A nanobody against a Pseudomonas ABC transporter permease

A surface that mixes oily and charged side chains poses a double problem: a binder must cover the first without stripping water from the second and leaving them unpartnered. This mostly helical site, on a Pseudomonas ABC transporter permease or perhaps one domain of it, placed aromatic and aliphatic residues among arginines and a glutamate. All structures and changes in binding were computed, and none was checked by experiment.

Target sequence: MIKHFYLETPLHLLMKLKWGINRFNECVEINEPGQQFFPAVYYAFDCGVTAWSMVDWVWKYHNSEIVKRFGPKRNDFAEWVRQSSDHLRICYQLATSAKHRGVDNFADHGLRTGVEWLPEEPFSAGSTAGSPMVRHRYYFSMDDSGTKRQVGEVLEGAYLFWCQELRIPPIVE

Starting nanobody: QVQLVESGGALVQPGGSLRLSCAASGFKVRFNIMRWYRQAPGKEREWVAGMVRNDGDTSYEDSVKGRFTISRDDARNTVYLQMNSLKPEDTAVYYCNVDRIFEYWGQGTQVTVSS

The predicted pose of the binder on its target:
Amino acid sequence: MIKHFYLETPLHLLMKLKWGINRFNECVEINEPGQQFFPAVYYAFDCGVTAWSMVDWVWKYHNSEIVKRFGPKRNDFAEWVRQSSDHLRICYQLATSAKHRGVDNFADHGLRTGVEWLPEEPFSAGSTAGSPMVRHRYYFSMDDSGTKRQVGEVLEGAYLFWCQELRIPPIVE
Amino acid sequence: QVQLVESGGALVQPGGSLRLSCAASGFKVRFNIMRWYRQAPGKEREWVAGMVRNDGDTSYEDSVKGRFTISRDDARNTVYLQMNSLKPEDTAVYYCNVDRIFEYWGQGTQVTVSS
């Protein structure tokens, strides 16, 4: 009998999250315009939803410990997670938007997103004769109530939060 | 990584005062219940004082009420235990504690109250 496609524990979901973050990073680091934009968008949203979904998996798997510390209401634990990590709070906002068709929810929460296609580092020495190789990448950014953040940083921070809280060593690339 | 590092333990005479510090890293003390425990030689670790998250309401074990004060500096991410009117029975290793999903302890700091 196969349960949940072998995704049964918070560790399994956390491994999926890291796998997805690696795929996102690969998409934004490839210098082929247009080809990796939508896959990078797909991974960014999937990772955000996965990172927030960890709340429910952790709540269920560690329920007795969590209830002792935070009480019997899942929402109190979820609020503690949002208070404890700006990265998880942002992942919550992304997940809530996806569930509720929530463009208005983004604006109401003070979170704005943007994507730029920029030269990776237009080096002044690269302006010499001999044709510099300028690479481009997608920069997925956020304005979190006036704080500028990179999506890759947010996703990695959410991953590391769960590693810390679950006492799971982070995967080293 | 969650870490708690206690400091300020010393030898003092009865009636003296000490202030213990617990420097926290890897989490924000404001959003967590912070506690002090102590363990005297040959005895079980016992709760001394606690501070709830956010509002910072405090609670104390009966034998230290009015003598000990727990406080928190959110900007320095540090919890304190001010100990006044120290007695020989306050001699112990003092530990800082936080419960997240799992519990975390510092290494402890020795307080000795003797003539």
């Amino acid at each position: 009998m196969i349960k949940h496609f072998y995704l049964e524990t918070p560790l399994h979901l956390l491994m999926k999250l890291k796998w997805g973050i690696n795929r996102f990073n690969e998409c934004v680091e490839i210098n082929e315009p247009g080809q990796q934009f939508f896959p990078a968008v797909y991974y960014a949203f999937d990772c955000g939803v996965t990172a927030w979904s960890m709340v429910d998996w952790v709540w269920k798997y560690h329920n007795s410990e969590i209830v002792k510390r935070f009480g019997p209401k899942r929402n109190d634990f979820a609020e503690w997670v949002r208070q404890s990590s700006d990265h998880l709070r942002i992942c919550y906002q992304l997940a809530t938007s996806a569930k509720h068709r929530g463009v208005d929810n983004f604006a109401d929460h003070g979170l704005r997103t943007g994507v730029e296609w920029l030269p990776e580092e237009p080096f002044s020495a690269g302006s010499t004769a001999g044709s510099p190789m300028v690479r481009h990448r997608y920069y997925f950014s956020m304005d979190d109530s006036g704080t500028k953040r990179q999506v890759g940083e947010v996703l990695e921070g959410a991953y590391l939060f769960w590693c810390q809280e679950l006492r799971i060593p982070p995967i080293v690339e | 990584q969650v870490q708690l590092v206690e400091s300020g333990g010393a030898l003092v005479q009865p009636g003296g005062s000490l202030r213990l510090s617990c420097a926290a890293s890897g989490f924000k003390v404001r959003f967590n219940i912070m506690r002090w425990y102590r363990q005297a030689p040959g005895k079980e670790r016992e709760w001394v004082a606690g501070m709830v998250r956010n509002d910072g309401d405090t609670s104390y074990e009966d034998s230290v009420k009015g003598r000990f004060t727990i406080s928190r500096d959110d900007a320095r991410n540090t919890v304190y235990l001010q100990m006044n009117s120290l007695k020989p029975e306050d001699t112990a290793v003092y530990y800082c504690n936080v419960d997240r999903i799992f519990e975390y302890w510092g290494q402890g700091t020795q307080v000795t109250v003797s003539s």

Numbering runs sequentially along each chain, without an antibody scheme. Binder positions 26 to 33 lay in CDR1, 52 to 55 in CDR2, and 99 to 104 in CDR3. Each variant was built on the incumbent, the best design so far, and compared with it.

G26P+R100F+E103Q+Y104K looked like a large step backward in predicted binding. No reliable pose emerged. Binder R100 had lain against target W80 and formed a salt bridge with target E165, which phenylalanine cannot do. Proline may also have disturbed the backbone hydrogen bond from binder G26 to target Q164.

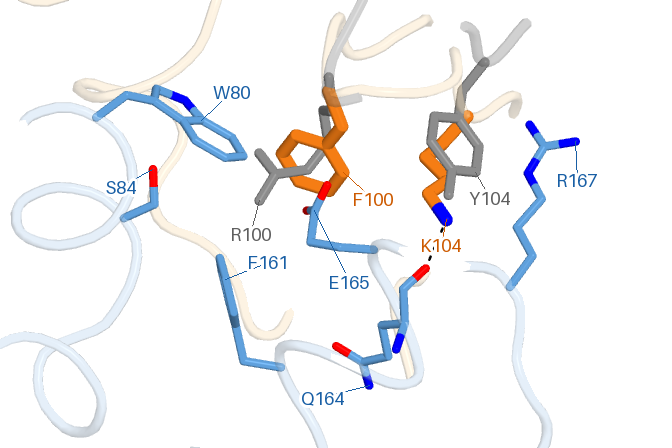
R100F and Y104K near target W80, E165 and R167, with old side chains gray, new ones orange and target residues blue. Dashes in these pictures mark polar contacts in a single prediction; only those that persist from model to model count as bonds in the text.

Introduced into the binder, R100Q+I101L+Y104D sharply compromised predicted affinity. The complex could not be modelled with confidence. Glutamine removed the charge facing target E165, while leucine reshaped the side chain touching target F77, and either could have contributed.

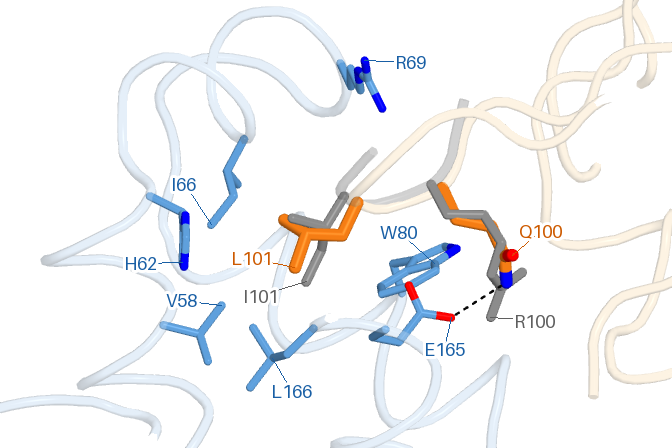
I101L and R100Q near target I66, R69, W80 and E165.

D99V+R100G+F102Y was predicted to be a much weaker binder than the incumbent. Its placement was uncertain. It gave up the charges behind two salt bridges, binder D99 to target R69 and binder R100 to target E165, a plausible cause.

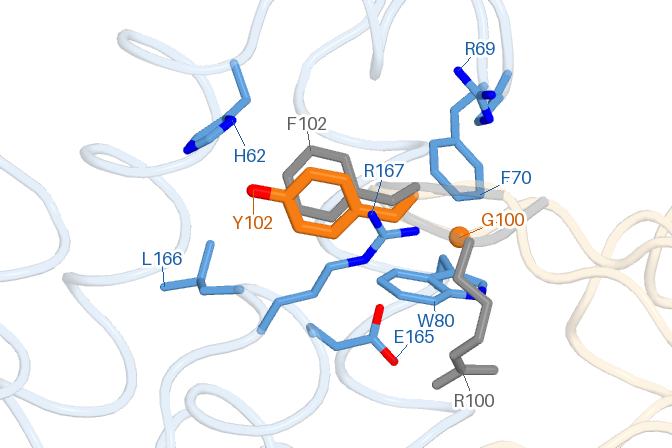
F102Y and R100G near target H62, W80, E165 and L166.

Against the incumbent, F31E+D99T+F102Y+Y104S likely lost heavily on binding. It too lacked a dependable pose, although binder R100 remained. The rings that had rested on target Q83 and R167, binder F31 and Y104, became smaller polar groups, perhaps sacrificing too much contact surface.

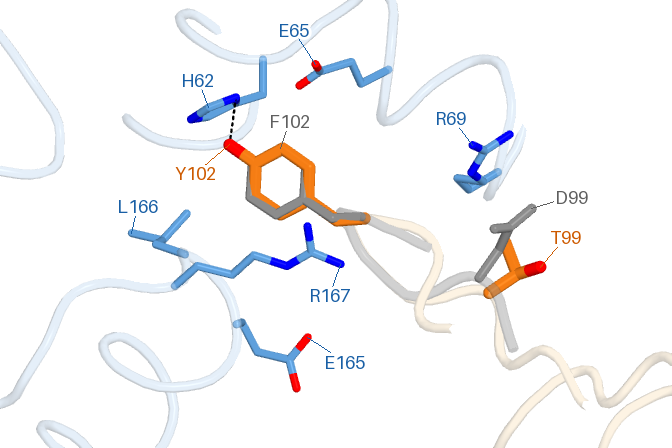
F102Y and D99T near target H62, R69, L166 and R167.

The computed binding of D99E+R100N+I101T was judged far worse. No trustworthy structure resulted. Glutamate preserved the charge at binder position 99, but asparagine could not salt-bridge target E165, and threonine offered target F77 less hydrocarbon.

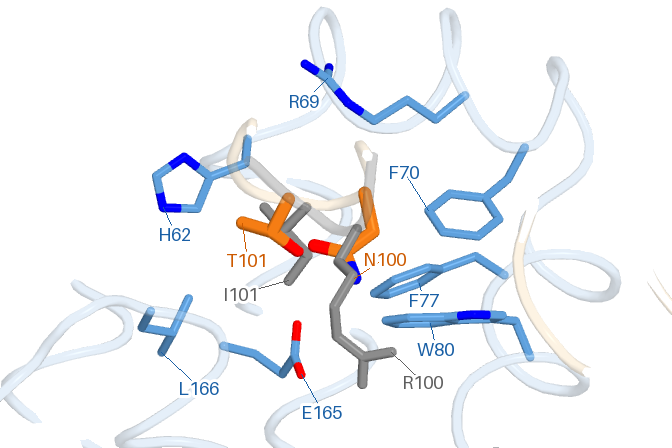
I101T and R100N, overlaid on the earlier design's pose, near target F77, W80 and E165.

After D99Q+F102E+Y104D, the binder was expected to hold on about as tightly as the incumbent. Binder Q99 still touched target R69 without a salt bridge, and binder E102 lacked the phenylalanine's contacts with target H62 and L166. A new salt bridge from binder D104 to target R167, and contacts from binder R53 to target R69 and F70, may have compensated. The starting design stayed.

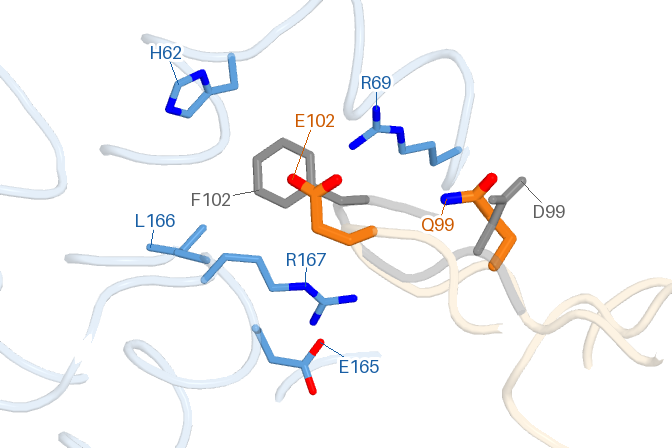
F102E and D99Q near target H62, R69, L166 and R167.

F31Y+V52E+R100K looked like an improvement in predicted binding and became the incumbent. Binder Y31 kept the backbone hydrogen bond to target W80 and the contact with Q83. Binder K100, still long and cationic, kept the bridge to target E165, while position 52 had no lasting contact either way. Elsewhere, binder R53 engaged target R69 and F70, and binder Y104 hydrogen-bonded to target R167. No single substitution could be credited.

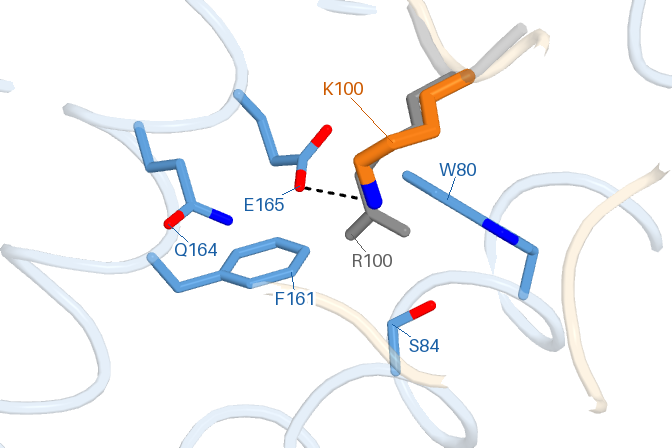
R100K near target W80, F161 and E165.

K100R+F102R conserved predicted affinity and was not adopted. Binder R100 kept the salt bridge, and binder I101 gained contacts with target W162 and E165. Binder R102 hydrogen-bonded to the backbone of target Q164 but brought positive charge close to target R167, while hydrogen bonds from binder G26, E103 and Y104 disappeared. Gains and losses apparently cancelled.

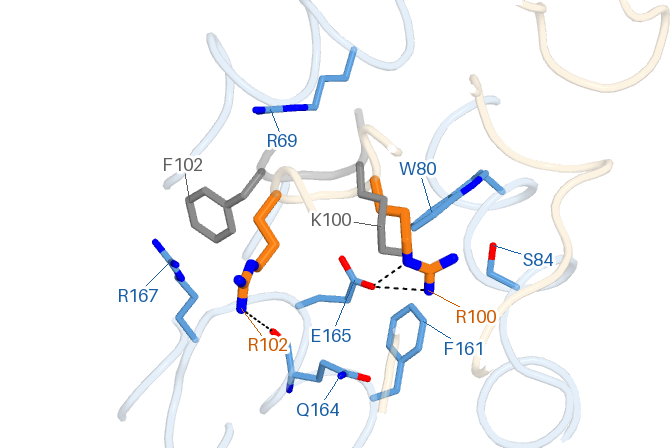
K100R and F102R near target W80, Q164, E165 and R167.

F102V+Y104A was modelled as much the weaker binder. It had no convincing pose. Both CDR3 rings had lain against target R167, and small aliphatic replacements could supply neither their breadth nor the tyrosine's hydrogen bond.

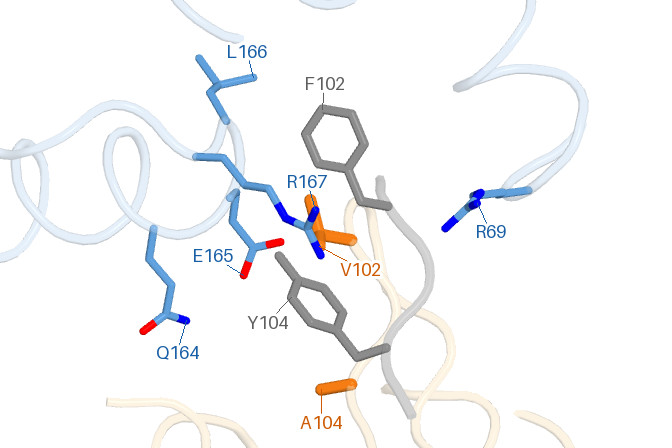
F102V and Y104A near target E165, L166 and R167.

D99E+K100R+F102R+E103D likely won on binding, and it was carried forward. Binder E99 touched target R69 without the former salt bridge, which passed to binder D103 as that position gave up its backbone hydrogen bond to target R167. Binder I101 added contacts with target I66, F70 and E165, although binder R102 still sat near the like charge of target R167. Since the two arginines alone had tied, the acidic substitutions, as a pair, probably made the difference.

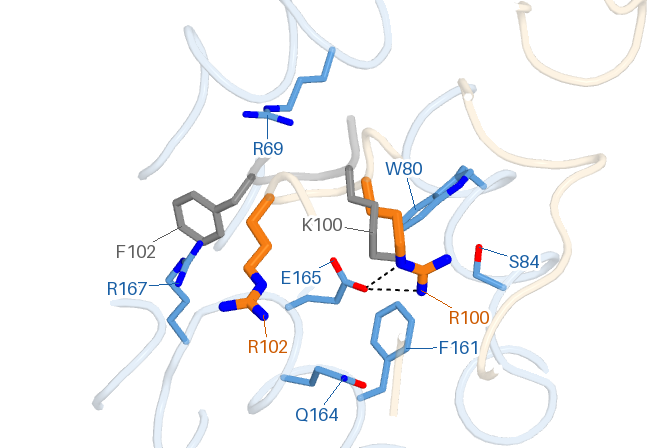
K100R and F102R near target R69, W80, E165 and R167.

The predicted binding of I33L+R53K+D103I was judged worse. Binder I103 could touch target R69 but not balance its charge. Binder K53 lost the arginine's hydrogen bond to the backbone of target R69 and its contact with F70, suggesting that charge alone was insufficient there. Binder position 33 had only grazed the target.

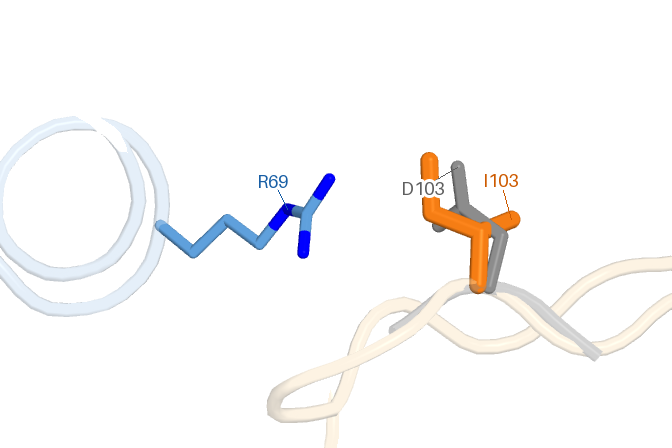
D103I beside target R69.

After E99Y+Y104N, the binder was expected to hold on far more loosely. Its position could not be established. Binder Y104 had by now settled against target Q164 and E165, hydrogen-bonding to both, and asparagine was probably too short to do likewise. The new tyrosine also replaced an acid beside target R69.

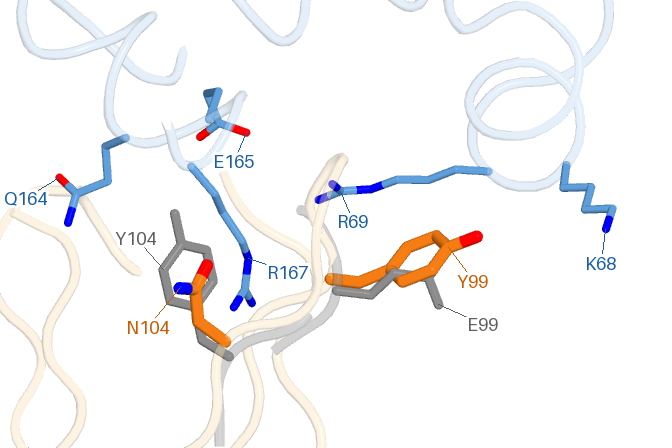
E99Y and Y104N near target R69, Q164 and E165.

Y31F+E99D+R102F looked like a large step backward in modelled binding. Yet these reversions restored the salt bridge from binder position 99 to target R69 and the contacts from binder F102 to target H62 and L166, while position 31 kept its partners. The cost may have fallen on binder I101, which lost target I66 and F70 and its backbone hydrogen bond to E165. Starting residues did not necessarily suit a remodelled loop.

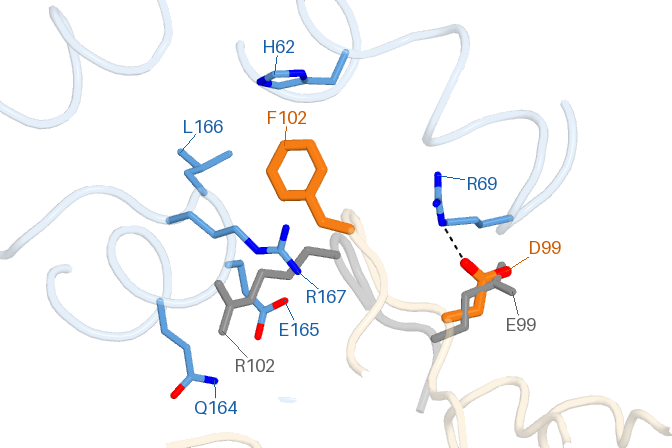
R102F and E99D near target H62, R69, L166 and R167.

I33T+D55S improved predicted affinity and became the incumbent. Neither new side chain touched the target consistently. Binder R53 gained a hydrogen bond to the backbone of target F70, while binder I101 lost contact with that residue. An indirect effect on CDR1 and CDR2 was possible, but the contacts did not explain the gain.

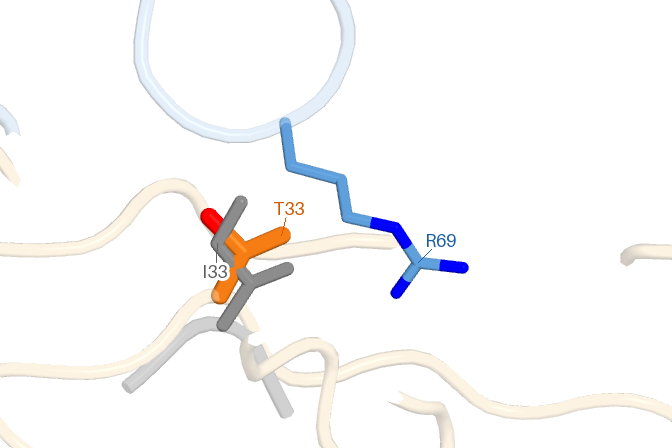
I33T beside target R69.

R102W+D103Y was predicted to be the weaker binder. The large indole of binder W102 reached target H62 and E65, but binder Y103 lay against target R69 without the aspartate's salt bridge, and binder I101 lost target W162 and E165. New aromatic surface apparently did not repay those losses.

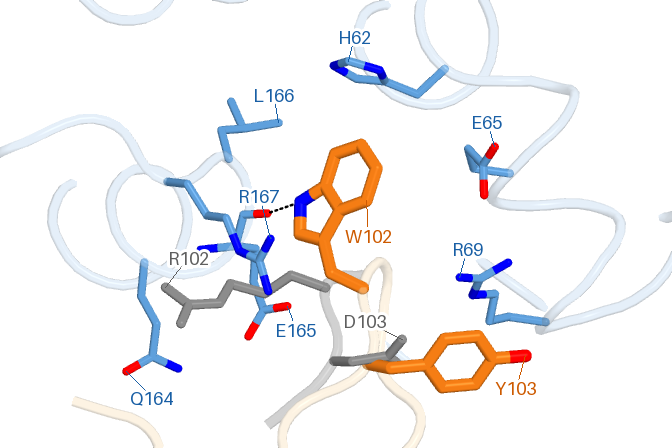
R102W and D103Y near target H62, E65, R69 and R167.

Against the incumbent, Y31N+E99D+R102I+Y104F likely lost on binding. Binder N31 only brushed target W80 and Q83. Binder F104, lacking the hydroxyl, left target Q164 and E165 for R167. Binder I102 touched target L166 and removed the like-charge pairing, evidently without making up the deficit, and binder D99 formed no salt bridge.

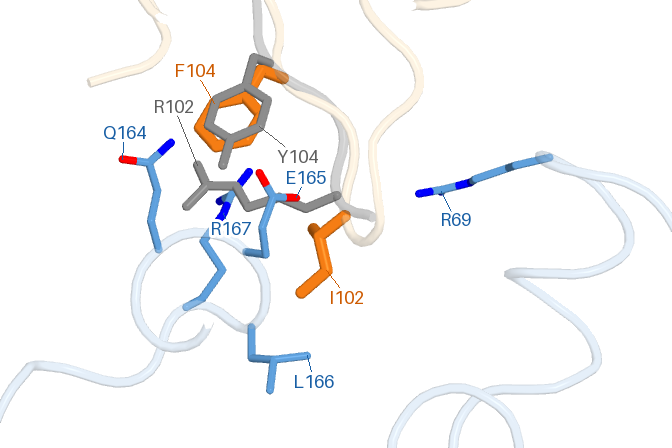
R102I and Y104F near target Q164, E165, L166 and R167.

The computed binding of Y31L+R53K+R100Y+Y104N was judged far worse. No credible pose was found. Binder side chains that had met target Q83, F70, W80 and E165 all changed together, so the loss of the cation at position 100 was only one suspect.

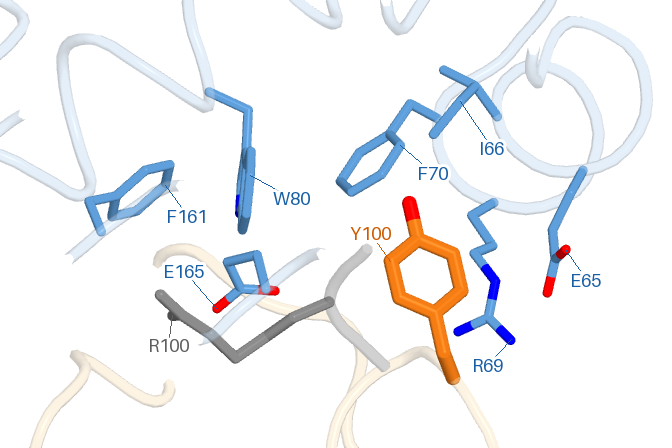
R100Y, overlaid on the earlier design's pose, near target W80, F161 and E165.

After N54T+E99S+I101F+Y104D, the binder was expected to grip far more loosely. Binder S99 hydrogen-bonded to target R69 and binder D104 salt-bridged target R167, while position 54 lost only a glancing contact. However, binder F101 lay toward target V58, H62 and L166, abandoning F77, W80 and W162, and binder Y31 lost its hydrogen bond to target W80. The ring may have fitted poorly where isoleucine had sat.

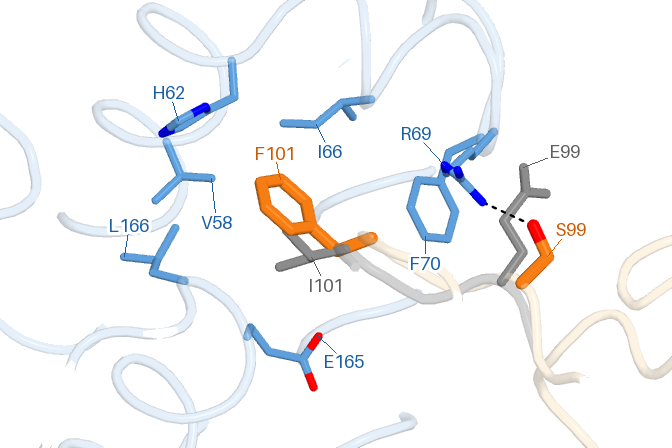
I101F and E99S near target V58, H62, R69 and L166.

The best design overall was therefore the one reached with I33T+D55S. Relative to the start it carried F31Y+I33T+V52E+D55S+D99E+F102R+E103D, and it was predicted to bind far better, with moderate confidence in the modelled interface.

Final nanobody: QVQLVESGGALVQPGGSLRLSCAASGFKVRYNTMRWYRQAPGKEREWVAGMERNSGDTSYEDSVKGRFTISRDDARNTVYLQMNSLKPEDTAVYYCNVERIRDYWGQGTQVTVSS

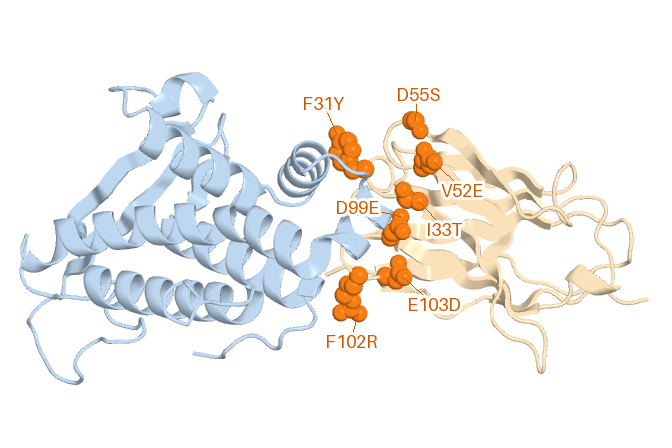
The final complex, with the target pale blue, the binder pale orange and side chains that differ from the start shown as orange spheres.

Because substitutions always came in groups, the lessons for single positions remained inferences. The predictions favored a long cation at binder position 100, lying on target W80 and pairing with E165, and isoleucine at 101, among target I66, F77, W80 and W162. They favored acids at binder 99 and 103 beside target R69, with aspartate at 103 making the salt bridge. Arginine at binder 102 suited that acidic pair despite nearby target R167.

Around this core, the predictions favored tyrosine at binder 104 against target Q164 and E165, tyrosine at 31 and the unvaried N32 by target W80, and arginine at 53 on target F70. They argued against neutralizing binder position 100 or the final aspartate at 103, shrinking both 102 and 104 to small aliphatic residues, and adding bulky rings that drew position 101 away from the target's aromatic patch.